Side-chain changes in a nanobody against a Shewanella DUF4144 protein

The site on this Shewanella DUF4144 domain-containing protein mixes acidic side chains and histidines with exposed hydrophobic groups, spread over helices, strands and loops. A binder must cover the nonpolar patches without stranding charges away from water or a partner. The binder here is a nanobody (VHH) of 115 residues. All structures and all shifts in binding are computed, not measured.

Target sequence: MDNVHWPAIVQLHLHDELIYINTPQAWQDFLITDAIHLVTEDLLIDSSGQSYSFCQQANQHSLTPSGKLTVSQFIPVVQQFAQLQGHCCSSKLMFTSFEQGFAIIDQLD

Starting binder: EVQLVESGGGLVQAGESLRLSCAASGSNVSRRKVGWYRQPPGKQREGVAAIFITGSTTYAESVKGRFAISKANAKNTVYLQMNSLRPEDTAVYYCKVFGVKDFYWGQGTQVTVSS

Modelled complex:
């Protein structure tokens, strides 16, 4: 099955939006109702830094590994997420692990 | 807490129009993706339309050209204008707001389209 490490972030390429997916069940619920909005340029970034692209086959979406981010590549993603949520000083967010980065995201309101 | 209240449903004749409203509190729809969904009798809930933070929109193929989603940010409300209604549009319609870590659903509003 999927080896995705949860939580994960869906990066919506065309809409400059990030969607936090906390659990595999939340992912399945998202696919049922919202998969019609996904395009091939969208990515899922898991909590280990592995990125996945979406592949549609027989009207089903599956995840295909598409690369692995470094922590330095992940920092701007977390900063963008904080900025989209309206938090000030997002450009000063720094961390040294994916675990820390996802913990920061989890604490945003 | 985030609360969503749908309204505007009812019984209409085929070919008529309805406008659904989703009034939000506890979340600012200007900073959130918001979608409309429907659950036809005996079927699974399905996506109908979405409006993104940027204002761009997407639609299910079955409703393109007939339905329009919009936001009134000053009223913290999202609308679904449904034109040229058909009996197959009969469903309970729900709005969904994509929060920071969770998805929030309204209670639903019934739309019934008679032939």
């Amino acid at each position: 099955m999927d080896n995705v490490h949860w939580p994960a972030i869906v990066q919506l390429h065309l809409h400059d939006e990030l969607i936090y997916i906390n659990t595999p069940q939340a992912w399945q619920d998202f696919l049922i109702t919202d998969a019609i909005h996904l395009v091939t340029e969208d990515l899922l970034i898991d909590s280990s830094g592995q990125s996945y692209s979406f592949c549609q086959q027989a009207n089903q979406h599956s995840l295909t590994p598409s690369g692995k981010l470094t922590v330095s590549q992940f920092i701007p993603v977390v900063q963008q997420f904080a900025q989209l949520q309206g938090h000030c000083c997002s450009s000063k967010l720094m961390f040294t692990s994916f675990e820390q980065g996802f913990a920061i995201i989890d604490q945003l309101d | 807490e985030v609360q969503l209240v749908e309204s505007g449903g009812g019984l209409v004749q085929a070919g008529e129009s309805l406008r659904l409203s989703c009034a939000a509190s506890g979340s600012n729809v200007s900073r959130r993706k918001v979608g409309w969904y429907r659950q036809p009798p005996g079927k699974q809930r399905e996506g109908v339309a979405a409006i993104f933070i940027t204002g761009s929109t997407t639609y299910a193929e079955s409703v393109k050209g007939r339905f329009a989603i919009s936001k009134a940010n000053a009223k913290n409300t999202v609308y679904l204008q449904m034109n040229s209604l058909r009996p197959e549009d009969t469903a309970v319609y729900y709005c969904k707001v994509f929060g920071v870590k969770d998805f929030y659903w309204g209670q639903g509003t019934q739309v019934t389209v008679s032939s």

Numbering is sequential along each chain and follows no antibody scheme. Target residues are labelled as such, and all others belong to the binder. Each mutant is built on and compared with the incumbent, the best design so far, which stays in place unless a replacement is stated.

1. K101→R alters a CDR3 lysine that lies against target Y20 and forms a salt bridge with target D106. The change leaves predicted affinity about the same. Arginine keeps the bridge but loses the tyrosine contact, suggesting that either cation can serve this acid.

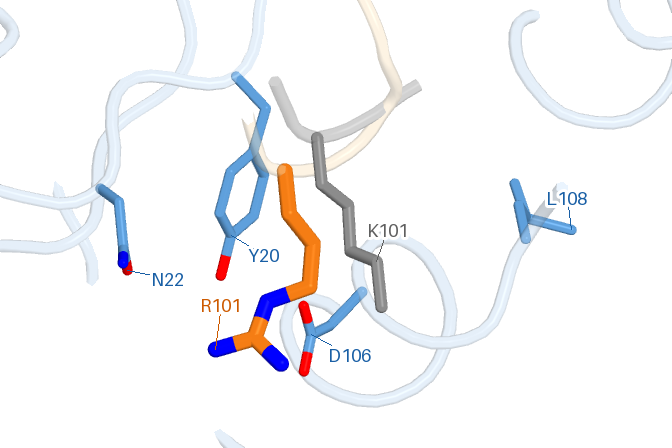
K101→R near target Y20 and D106, with the old side chain gray, the new one orange and target residues blue. In every panel, a dashed line is a polar contact in that particular model; the text goes by what most predictions agree on, which may be fewer bonds.

2. V100→I enlarges a CDR3 valine that rests on target F81, L108 and D109. Against the incumbent, predicted binding is a tie. Isoleucine retains these partners and adds target Q85, so this partly hydrophobic patch appears to accept an extra carbon without rewarding it.

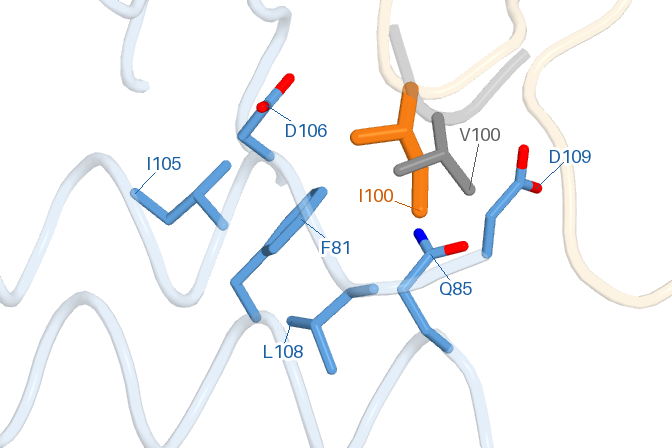
V100→I with target F81, Q85, L108 and D109.

3. T58→P removes a CDR2 hydroxyl, at a residue hydrogen-bonded to target H37. The computed effect is probably a wash. Proline leans on the histidine instead, while the bond from S56 to target H15 disappears. Neither hydrogen bond seems indispensable, perhaps because water competes for such groups.

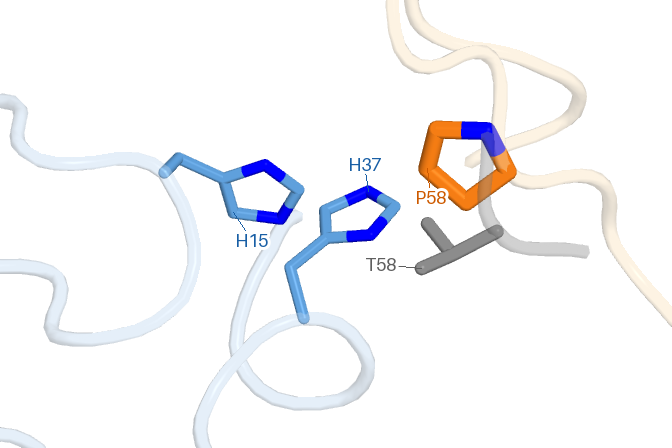
T58→P with target H15 and H37.

4. T54→R replaces a CDR2 threonine that only grazes target H15. Introduced into the incumbent, it produces a predicted gain in binding and is carried forward. Arginine forms a salt bridge with target D16 and contacts target L84. Its length and charge probably let it engage surface that threonine cannot reach.

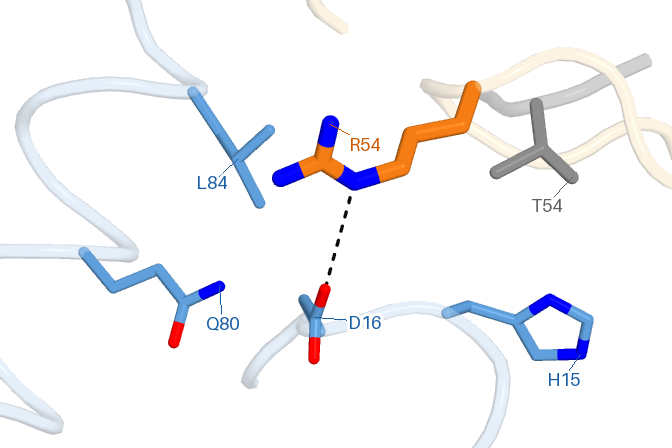
T54→R with target H15, D16 and L84.

5. G99→R puts a cation in place of a CDR3 glycine that has marginal contact with target D109. Predicted affinity is essentially unchanged. Arginine makes no salt bridge and remains at the fringe, while contacts around target H37 reshuffle. A nearby opposite charge does not guarantee an ion pair.

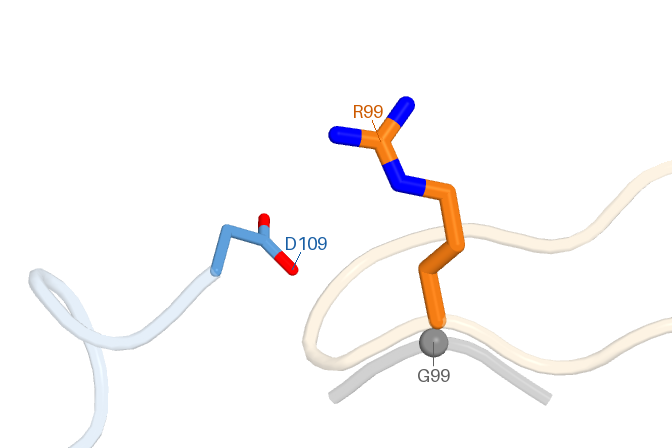
G99→R beside target D109.

6. G99→E gives the same glycine, at the edge of target D109, an acidic side chain. In predicted binding the advantage goes to the mutant, which becomes the incumbent. Glutamate has no lasting contact with the target. Elsewhere, K33 gains a salt bridge to target D34, Q44 meets target I32 and F52 meets target H37, while V100 loses its contact with target I105 and a backbone bond to target D109. The benefit may be indirect, through loop positioning, but the contacts do not settle this.

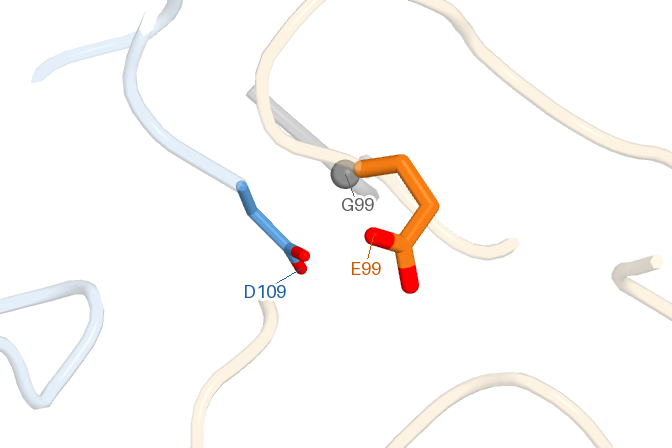
G99→E beside target D109.

7. F52→I/F98→W alters two aromatic residues. F52 in CDR2 touches target L12, H15, E17 and H37, and F98 in CDR3 touches target I19, F30 and D34. The pair is predicted to impair binding severely, and no reliable bound arrangement emerges. Losing a flat ring at 52 or adding bulk at 98 could be responsible, and this mutant cannot separate them.

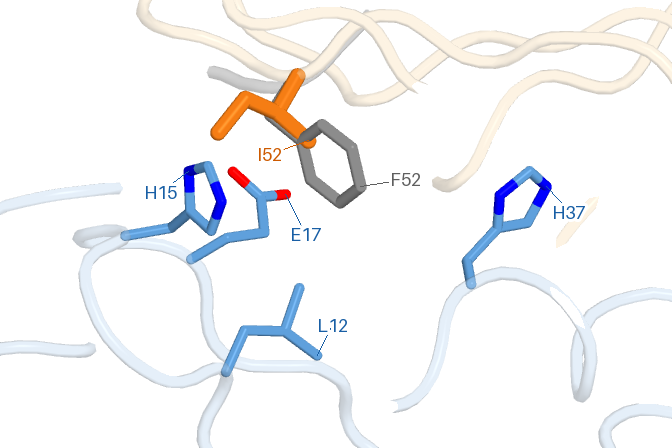
F52→I with target L12, H15, E17 and H37.

8. A50→M/K96→N enlarges a CDR2 alanine lying against target H37 and neutralizes a CDR3 lysine that bonds to target T33 and pairs with target D34. Together they produce a large predicted loss in binding, with no dependable model of the complex. Crowding of the histidine and removal of the salt bridge are both plausible causes.

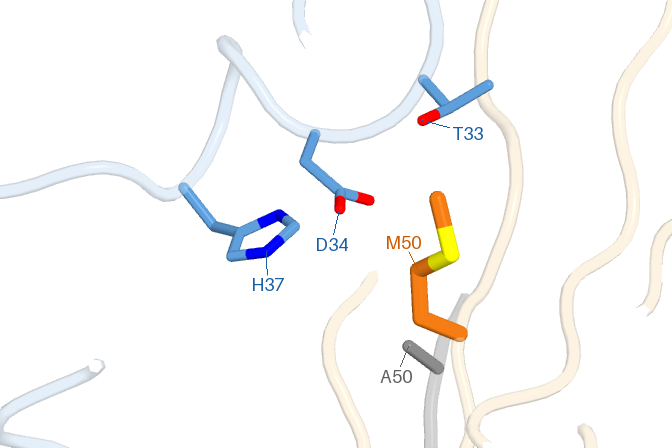
A50→M with target T33, D34 and H37.

9. K33→I/F98→L replaces a CDR1 lysine, which pairs with target D34 and touches target H37, along with the phenylalanine over target I19, F30 and D34. The changes raise predicted affinity, and both are carried forward. Both new side chains settle on target I19, and R54 gains hydrogen bonds to the target D16 backbone and to target E17. Aliphatic cover of I19 may outweigh the lost bridge, especially as K96 still serves target D34, but neither change can be credited alone.

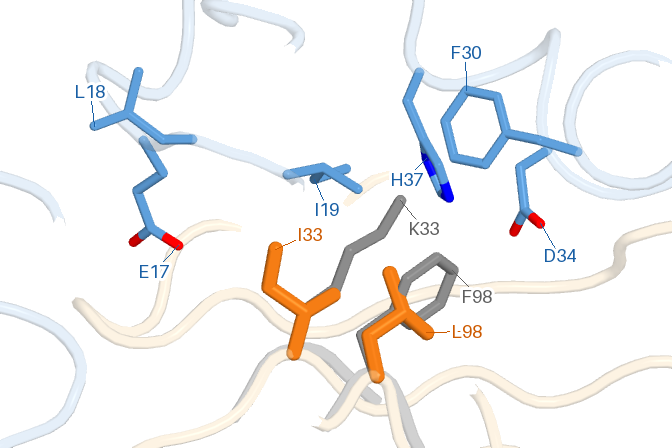
K33→I/F98→L with target I19, F30, D34 and H37.

10. I33→E/V100→L alters the isoleucine on target I19 and the valine now contacting target F81, Q85, I105, L108 and D109. Predicted binding favors the incumbent by a wide margin, and the mutant cannot be placed with confidence. Glutamate would bring negative charge to a nonpolar spot near target D34, while leucine branches differently from the valine and isoleucine accepted at 100. Either could account for the result.

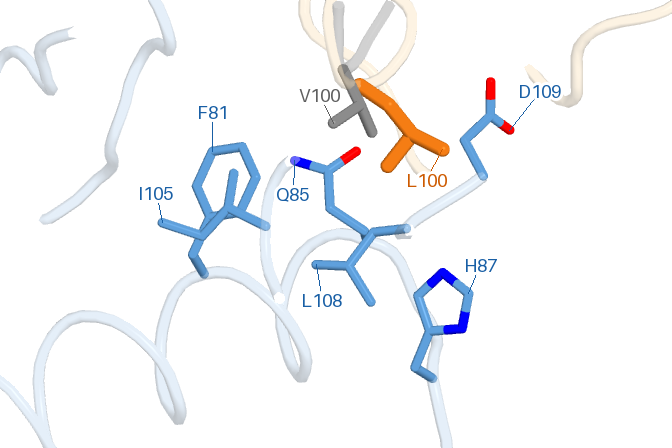
V100→L laid onto the earlier design's pose, with target F81, Q85, I105, L108 and D109.

11. Y59→K replaces a CDR2 tyrosine that just brushes target I36. The prediction is a probable wash. Lysine is equally peripheral, which likely explains why trading a ring for a charge matters so little.

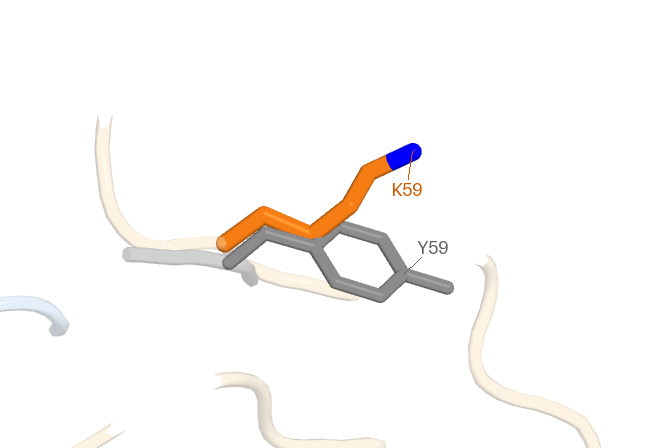
Y59→K, with no target residue close enough to be drawn.

12. A50→P changes the alanine that by now only skims target H37. Introduced into the incumbent, it produces no net change in predicted binding. Proline makes fuller contact with the histidine, so a compact side chain appears to fit here without adding much.

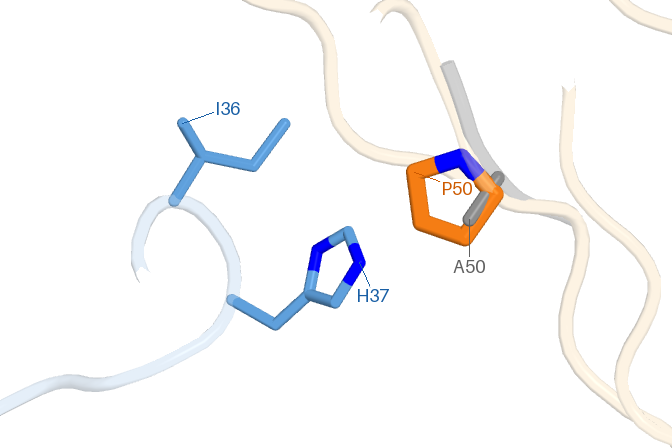
A50→P with target I36 and H37.

13. R31→E/K101→I removes two cations: a CDR1 arginine resting on target Q85 and G86, and the lysine paired with target D106. The changes sharply lower predicted affinity, leaving no credible binding geometry. Isoleucine cannot form the bridge that both lysine and arginine make, and glutamate adds negative charge opposite an acidic surface. Their separate contributions are unresolved.

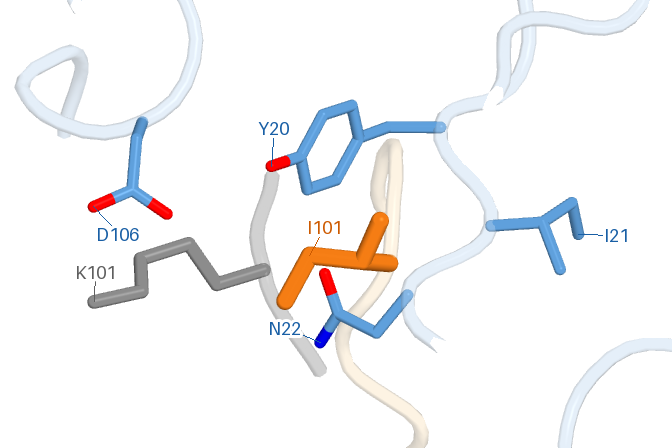
K101→I laid onto the earlier design's pose, with target Y20 and D106.

14. F52→L exchanges the ring contacting target L12, H15, E17 and H37 for a branched aliphatic group. In predicted binding the advantage goes to the incumbent. Leucine still touches target H15 and E17 but misses the other partners, and R54 loses its bond to the target D16 backbone. Hydrophobicity alone seems insufficient without the ring's breadth.

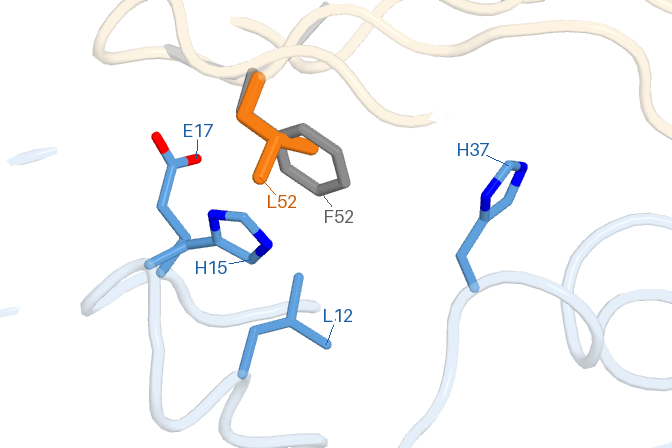
F52→L with target L12, H15, E17 and H37.

15. R31→Q neutralizes the arginine lying along target Q85 and G86. The modelled effect on binding is probably nil. Glutamine keeps the same partners, which suggests that this contact does not need a positive charge. Whether an acid alone would be tolerated remains open.

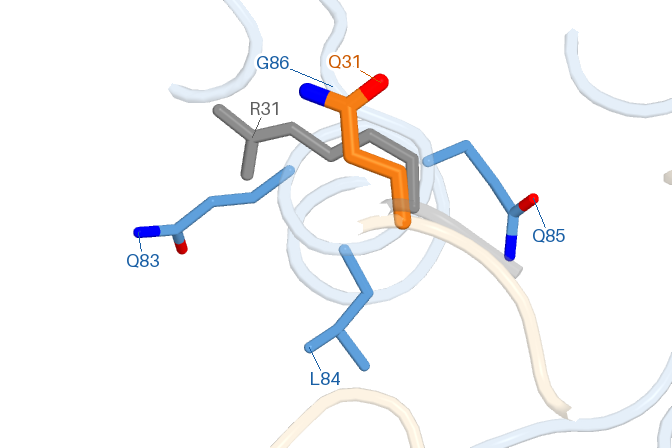
R31→Q with target Q85 and G86.

16. F52→A trims the side chain spanning target L12, H15, E17 and H37 to a methyl group. It produces a large predicted loss in binding, and no trustworthy complex is obtained. Alanine probably leaves a gap that leucine partly fills. This also makes position 52 a likely contributor to the loss in mutant 7.

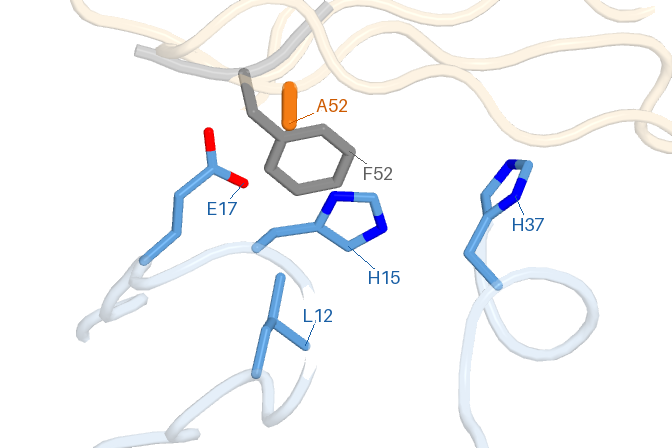
F52→A with target L12, H15, E17 and H37.

17. F103→W enlarges a CDR3 ring that sits on target I19 and I21. Predicted affinity stays about level. Tryptophan keeps target I21 and reaches target A26 and F30 but leaves target I19, apparently exchanging one nonpolar contact area for another.

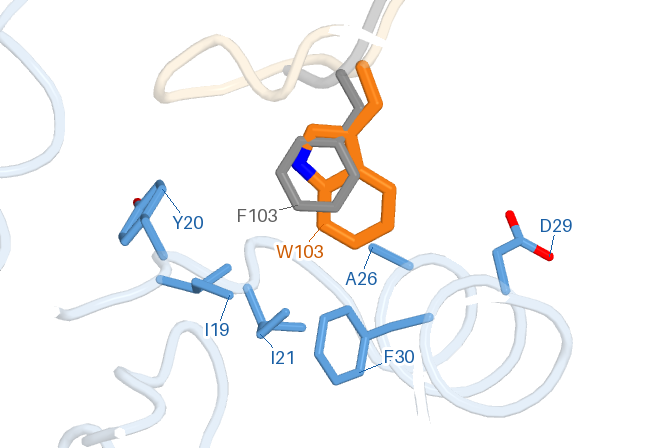
F103→W with target I19, I21, A26 and F30.

The best design overall is mutant 9, which carries K33→I/T54→R/F98→L/G99→E. It is predicted to bind far better than the starting nanobody, and its interface is modelled with confidence.

Final binder: EVQLVESGGGLVQAGESLRLSCAASGSNVSRRIVGWYRQPPGKQREGVAAIFIRGSTTYAESVKGRFAISKANAKNTVYLQMNSLRPEDTAVYYCKVLEVKDFYWGQGTQVTVSS

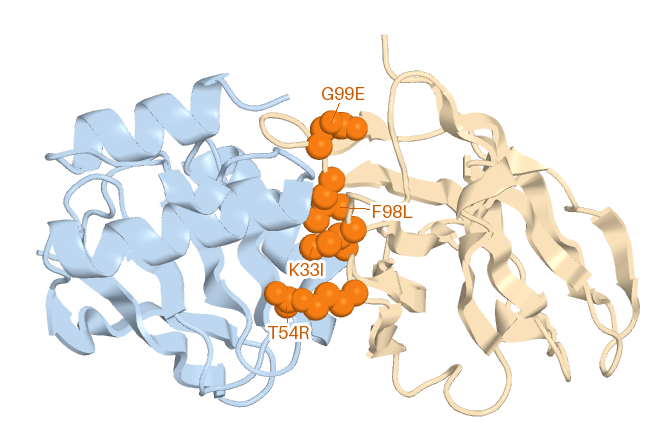
The whole final complex, with the target pale blue, the binder pale orange and side chains that differ from the start as orange spheres.

For this target, the predictions favor a broad aromatic ring at binder position 52, across target L12, H15, E17 and H37, and aliphatic side chains at 33 and 98, taken as a pair, over target I19. Valine or isoleucine suits position 100 in the patch around target F81 and L108, and either phenylalanine or tryptophan suits 103 by target I21. Around these, the favored design places long cations where they reach acids: R54 at target D16, K96 at target D34 and K101, for which arginine also serves, at target D106. Framework residues Y37, Q44, G47 and W105 contact the target helix at I32 to D34 but are not varied. Glutamate is preferred at 99 for unclear reasons, given the like charge of target D109 nearby, while 31, 50, 58 and 59 allow some substitution.

The clearest thing to avoid is a smaller, nonaromatic residue at 52. On the weaker evidence of paired changes, the predictions also discourage removing the cations at 96 and 101, placing acids at 31 or 33, adding bulk at 50 or 98, and using leucine at 100.